# Tuning a nanobody against acylphosphatase

The target is acylphosphatase from a Nitrospirota bacterium: MEKSRAHIFVSGVVQGVFYRASVVSEADRIGGIAGWGRNLRDGRVEIVCEGDRGKVDKLVTWLWKGPEHAQVTDVEVAWKKATGEFSNFDIRL

The starting nanobody, numbered sequentially along its chain like the target: QVQLVESGGGLVQPGGSLRLSCAASGISIGDQVMGWYRQAPGKQRELVARSVGNEFTNYADSVKGRFTISRDNDKSTVYLQMNSLKPEDTAVYYCNIHDWRLRYGPSRKSWGQGTQVTVSS

All structures and binding changes here are computational predictions, not lab measurements.

## CDR3 along the target's strand and helix

What does G105R do in the binder's CDR3? It scores far below the starting design. Gly105 forms a backbone-to-backbone hydrogen bond with the target's Trp79, whereas the arginine variant cannot be placed reliably. That close approach may leave little room for a side chain, or require a bend that glycine makes most easily.

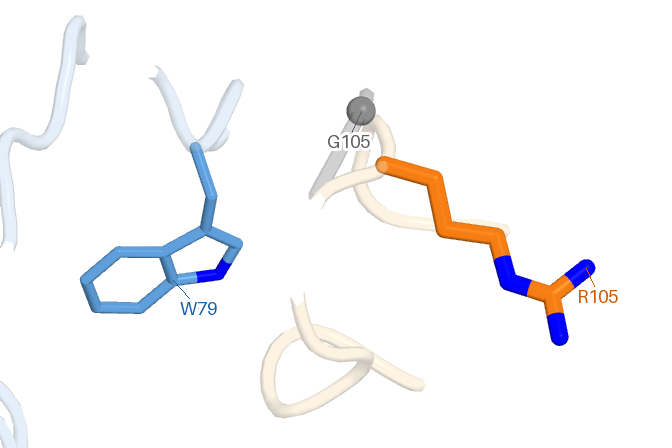
G105R near the target's Trp79, with the old side chain in gray, the new one in orange and target residues in blue. These views use one predicted model apiece and draw its polar contacts as dashes; a bond that most other predictions lack is treated as absent in the text.

What about L102G, in the same loop? The predicted effect is negative. Leucine and glycine both hydrogen-bond to the target's Arg53 through the backbone, so the contacts don't explain the drop. Glycine may make this stretch too flexible.

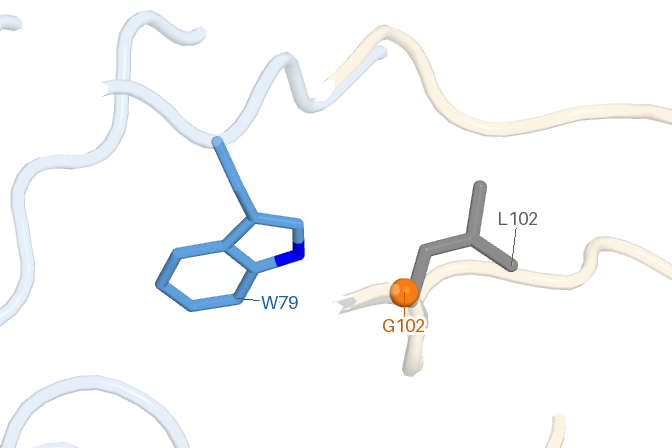
L102G beside the target's Trp79.

How does R50K in CDR2 fare with Y104R and G105N in CDR3? The variant is computed to be strongly unfavorable and has no dependable binding mode. Originally, Arg50 lies against the target's Trp64 and hydrogen-bonds to the backbone of Val72 and Thr73, while Tyr104 bonds to the target's Glu2 and rests against Lys80 and Lys81. Arginine might be repelled by those lysines, but replacing Gly105 is suspect too.

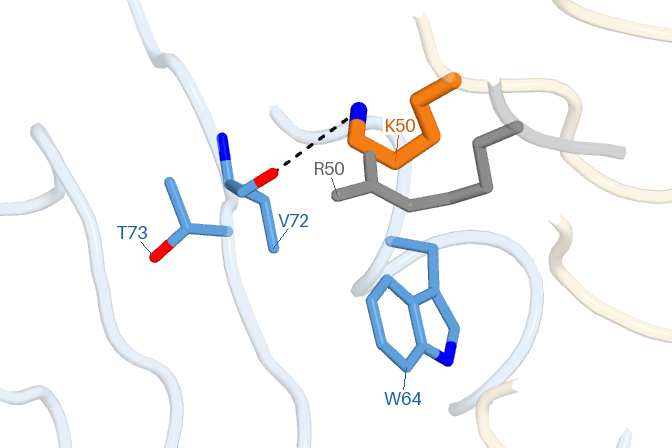
R50K with the target's Trp64, Val72 and Thr73.

And if CDR3 takes R101F, L102Y and S107N? Together they are predicted to impair binding severely. Arg101 forms a salt bridge with Asp57 on the target's helix, whereas uncharged Phe101 finds no lasting partner. Tyr102 and Asn107 keep the backbone bonds to the target's Arg53 and Val77, though Asn107 lacks serine's additional bond to the Val77 backbone. Lost polar pairing is a plausible cause.

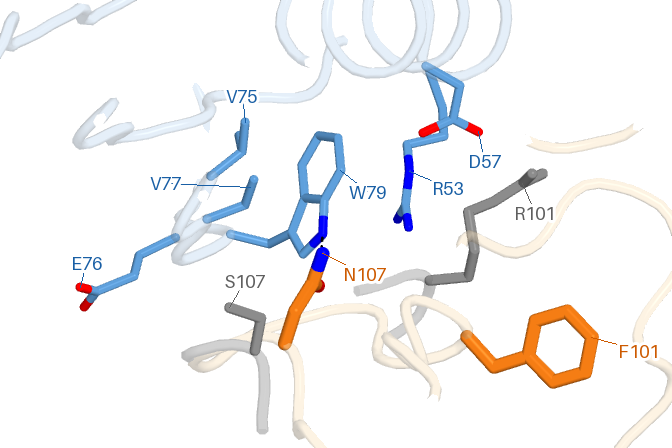
S107N and R101F among the target's Arg53, Asp57, Val77 and Trp79.

What happens with Y104D, G105N and S107H? This variant scores well below the starting design. The original residues hold CDR3 along the target's strand from Val77 to Lys81, and none of their replacements stays in contact. Even Asp104 forms no salt bridge with the target's lysines, suggesting that complementary charge is little use once backbone pairing is lost.

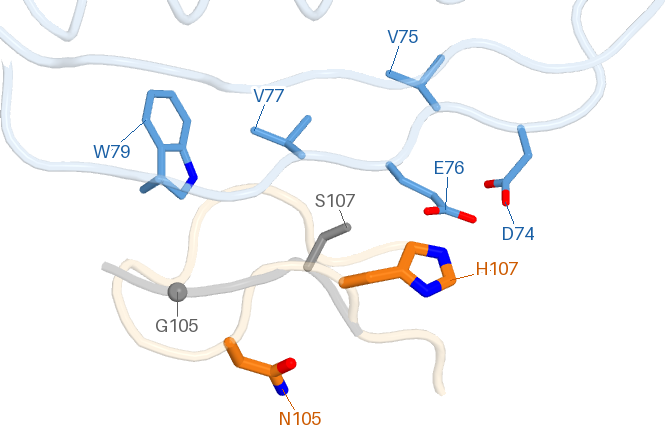
S107H and G105N with the target's Asp74 to Val77 and Trp79.

## Around the target's Trp64 and Asp74

What comes of combining H98K, W100M and K109R in CDR3? The predicted effect is positive, and this becomes the best design so far. Lys98 turns histidine's hydrogen bond with the target's Asp74 into a salt bridge, and Arg109 preserves lysine's bridge to that same aspartate.

Trp100 lay against the target's Asp57, Val60 and Trp79. Flexible, nonpolar Met100 instead nestles among Trp64, Val75 and Val77, keeping the backbone bond to Trp79. The binder's Arg101 also gains hydrogen bonds to the target's Thr61 and, through its backbone, Arg53. Charge pairing and hydrophobic fit may both contribute.

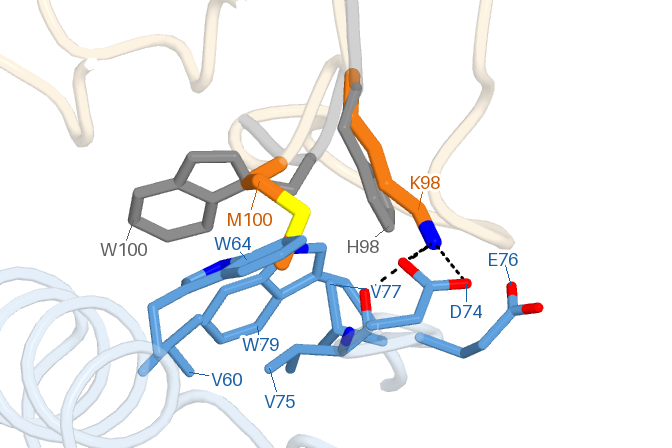
W100M and H98K among the target's Trp64, Asp74, Val75, Val77 and Trp79.

How does the new design respond to K98E? The mutation is computed to be highly unfavorable, leaving the complex without a trustworthy arrangement. Lys98 lies across the target's Trp64, bonds to the Val75 backbone and pairs with Asp74. Glutamate would put a negative charge beside that aspartate, so repulsion is a likely explanation.

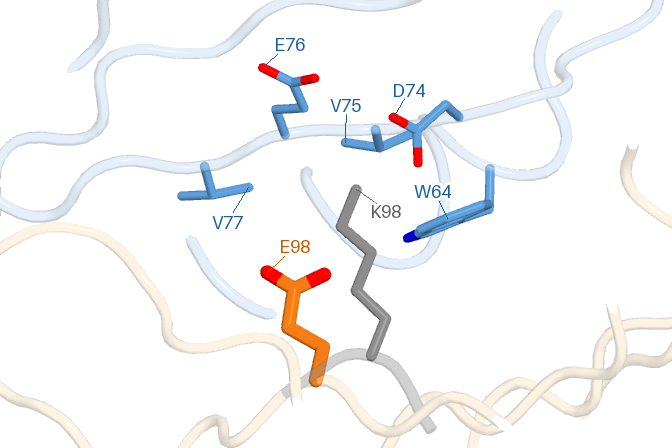
K98E near the target's Trp64 and Asp74 to Val77.

What if K98H and M100W restore the original residues, alongside L102I? The result scores far below the best design so far. His98 loses the salt bridge to the target's Asp74, and Trp100 returns to Asp57, Val60 and Trp79. Ile102 keeps its backbone bond, but the binder's Arg101 loses its bonds to the target's Arg53 and Thr61. This supports the lysine and methionine pair without isolating either.

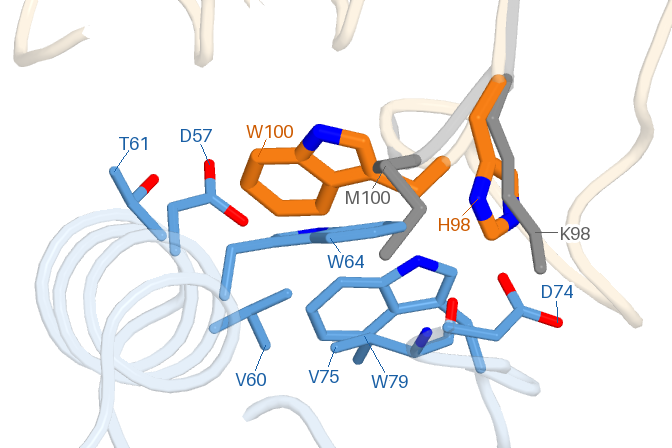
M100W and K98H with the target's Asp57, Val60, Trp64, Asp74 and Trp79.

## The CDR3 turn beside the target's Arg53

What does L102P do on its own? It is predicted to improve binding and is carried forward. Pro102 retains leucine's backbone bond to the target's Arg53 and adds contact with Trp79, while the binder's Arg103 gains a backbone bond to Arg53 as well. Proline restricts the backbone and may hold the turn in a suitable shape, consistent with the earlier drop for glycine.

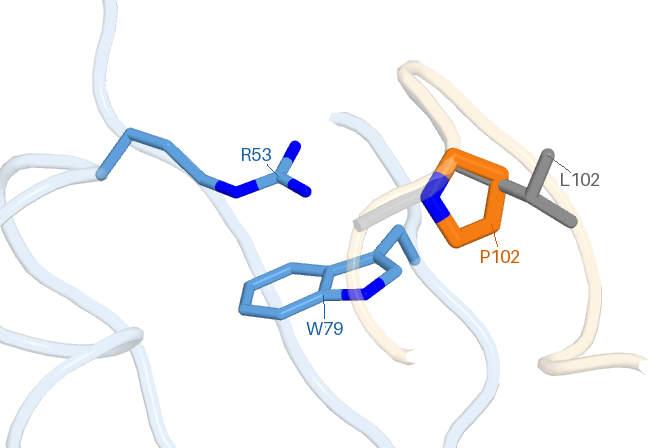
L102P with the target's Arg53 and Trp79.

## CDR2 and CDR3 across the helix

How do R50N, K98H and R101Y work together? Their predicted effect is strongly negative. Asn50 only grazes the target's Trp64 and loses arginine's bonds to the Val72 and Thr73 backbone. His98 makes just faint contact where lysine paired with Asp74. Tyr101 lies against the target's Asp57, Val60 and Trp79 but cannot form a salt bridge. The added packing apparently fails to offset removing these long, positive side chains.

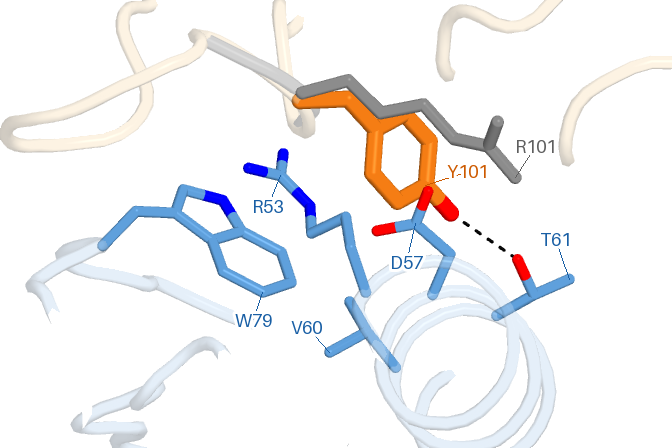
R101Y among the target's Arg53, Asp57, Val60, Thr61 and Trp79.

What about R50T and F56Y in CDR2, with R109N in CDR3? The combination is computed to be very unfavorable, and the binder shifts on the target. Short Thr50 scarcely reaches the target's Trp64, and Asn109 gives up the Asp74 salt bridge. Tyr56 touches the target's Thr61 and Lys65, where phenylalanine touched Trp64 and Lys65. Losing the arginines could explain the shift, leaving tyrosine's own effect unclear.

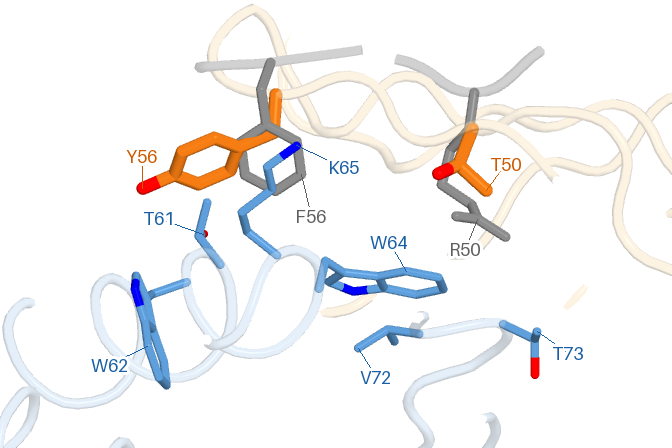
F56Y and R50T with the target's Thr61, Trp64, Lys65, Val72 and Thr73.

How does the binder respond to R50M, V52F and R101N? It scores far below the best design so far, with no convincing placement on the target. Methionine lacks the side-chain donors that Arg50 offers the target's backbone, and phenylalanine may crowd the target's Trp64 where Val52 fits. Asn101 also removes the charge facing the target's Asp57. Any of these could matter.

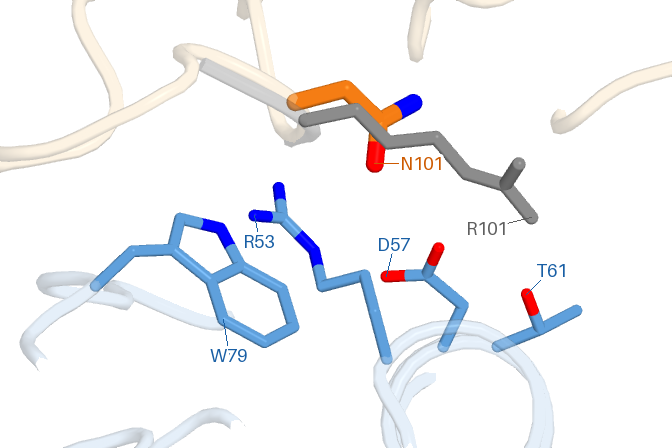
R101N near the target's Arg53, Asp57, Thr61 and Trp79.

What follows from E55Q in CDR2, plus R101H and S107V? These mutations are predicted to impair binding substantially. Gln55 touches the target's Thr61 just as glutamate did. His101 hydrogen-bonds to the target's Asp57 but loses the salt bridge and the backbone bond to Arg53. Val107 keeps its backbone pairing with the target's Val77, yet has no hydroxyl for serine's extra bond. The CDR3 changes look the likelier causes.

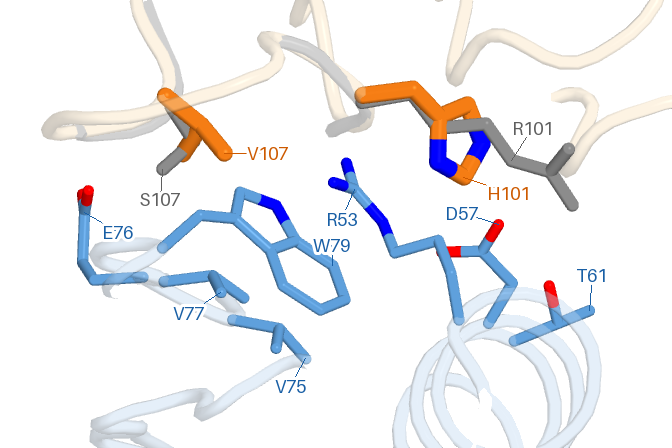
R101H and S107V with the target's Arg53, Asp57, Glu76 and Val77.

## CDR3 beside the target's Val75 and Val77

What is the effect of M100F, R101H and S107Y? It is computed to be sharply unfavorable, and no binding mode emerges clearly. Met100 fits among the target's Trp64, Val75 and Val77, with the binder's small Ser107 also against Val77. Rigid rings at both positions may crowd this area, while histidine again displaces the arginine facing the target's Asp57.

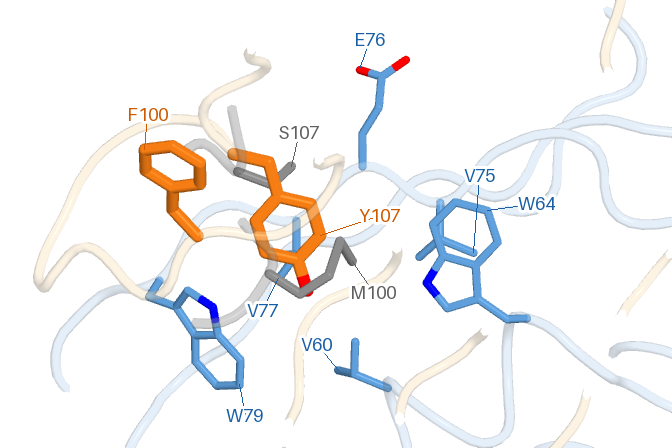
M100F and S107Y laid onto the earlier design's pose, near the target's Trp64, Val75, Val77 and Trp79.

How about V33P in CDR1, with M100Y and R103P? The predicted effect is large and negative. Pro33 keeps valine's contact with the target's Trp64, but Pro103 loses the backbone bond to Arg53. Tyr100 adds hydrogen bonds to the target's Trp64 and the Val75 backbone, while the binder's Lys98 loses its own Val75 bond and Arg101 loses contacts with the helix. The new bonds may come at their neighbors' expense.

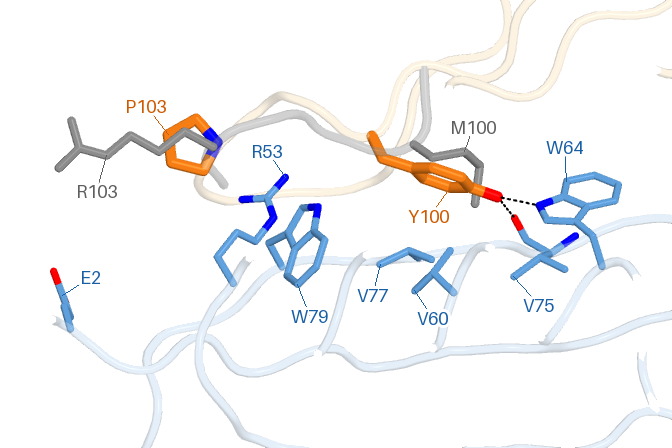
M100Y and R103P with the target's Arg53, Val60, Trp64, Val75 and Trp79.

What do P102I, R103F and S107W bring? The variant scores far below the best design so far and cannot be positioned with confidence. The binder's Pro102 and Arg103 both present backbone groups to the target's Arg53, and removing proline may loosen that turn. Tryptophan may also be too bulky where Ser107 meets the target's Val77.

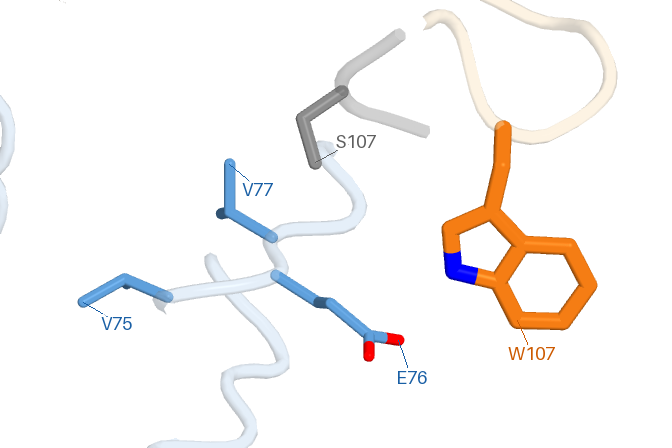
S107W laid onto the earlier design's pose, beside the target's Val75, Glu76 and Val77.

## The interface's edges, from helix to strand

What happens with D31G in CDR1, plus N54D and F56Y in CDR2? The set is predicted to improve binding and becomes the best design so far. Binder positions 31 and 54 have no persistent target contact before or after. Phe56 touched the target's Trp64 and Lys65, while Tyr56 lies along Thr61, Trp62 and Lys65, with the binder's Arg50 and Arg109 retained this time. A ring with a polar tip may suit this partly polar helix surface, though indirect effects of the other mutations remain possible.

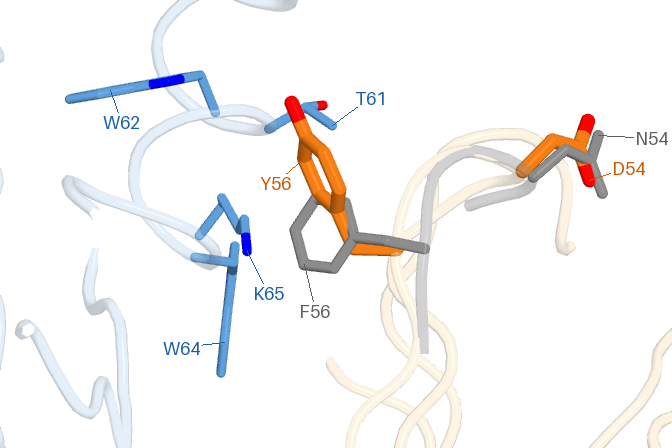
F56Y and N54D with the target's Thr61, Trp62, Trp64 and Lys65.

And what of R101S, P106R and S107Y in CDR3? They are computed to be markedly unfavorable. Ser101 merely brushes the target's Arg53, giving up arginine's contacts with Asp57 and Thr61. Arg106 leans against the target's Ala78, which proline hardly touched, and Tyr107 reaches Trp79. Meanwhile, the binder's Met100 loses the target's Trp64 and Val75, and Arg50 loses its bond to Thr73. Gains along the strand seem to come with a disturbed center.

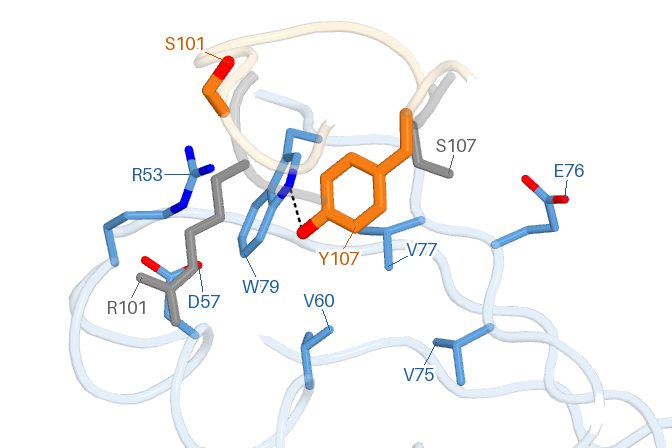
S107Y and R101S with the target's Arg53, Asp57, Val77 and Trp79.

## What this target wants

The best design overall carries D31G, N54D, F56Y, H98K, W100M, L102P and K109R. It scores far above the start and has a confidently predicted interface.

Its sequence is: QVQLVESGGGLVQPGGSLRLSCAASGISIGGQVMGWYRQAPGKQRELVARSVGDEYTNYADSVKGRFTISRDNDKSTVYLQMNSLKPEDTAVYYCNIKDMRPRYGPSRRSWGQGTQVTVSS

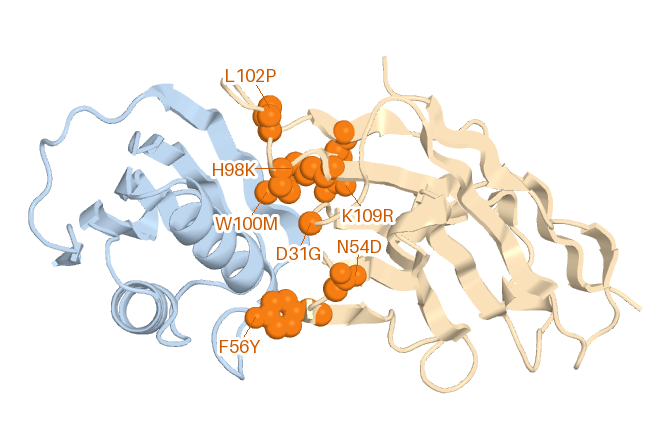
The final complex, with the target in pale blue, the binder in pale orange and side chains that differ from the start as orange spheres.

The predictions favor surrounding the target's Trp64 with compact valines at binder positions 33 and 52, the long side chains of Arg50 and Lys98, and a flexible, hydrophobic Met100. They favor positive charge at binder positions 98 and 109, facing the target's Asp74. Arg50 also reaches the target's backbone at Val72 and Thr73, while Arg101 and Tyr56 engage the helix.

Backbone fit appears important too. The preferred CDR3 has rigid Pro102 beside the target's Arg53, Gly105 paired with Trp79, and small, polar Ser107 bonded to Val77, with Tyr104 against the target's Lys80 and Lys81.

The clearest things to avoid, each scoring lower as a single mutation, are glutamate at binder position 98, glycine at 102 and arginine at 105. The predictions also disfavor replacing Arg50 or Arg101, or putting aromatic rings at 100 or 107, though that evidence comes only from combined mutations.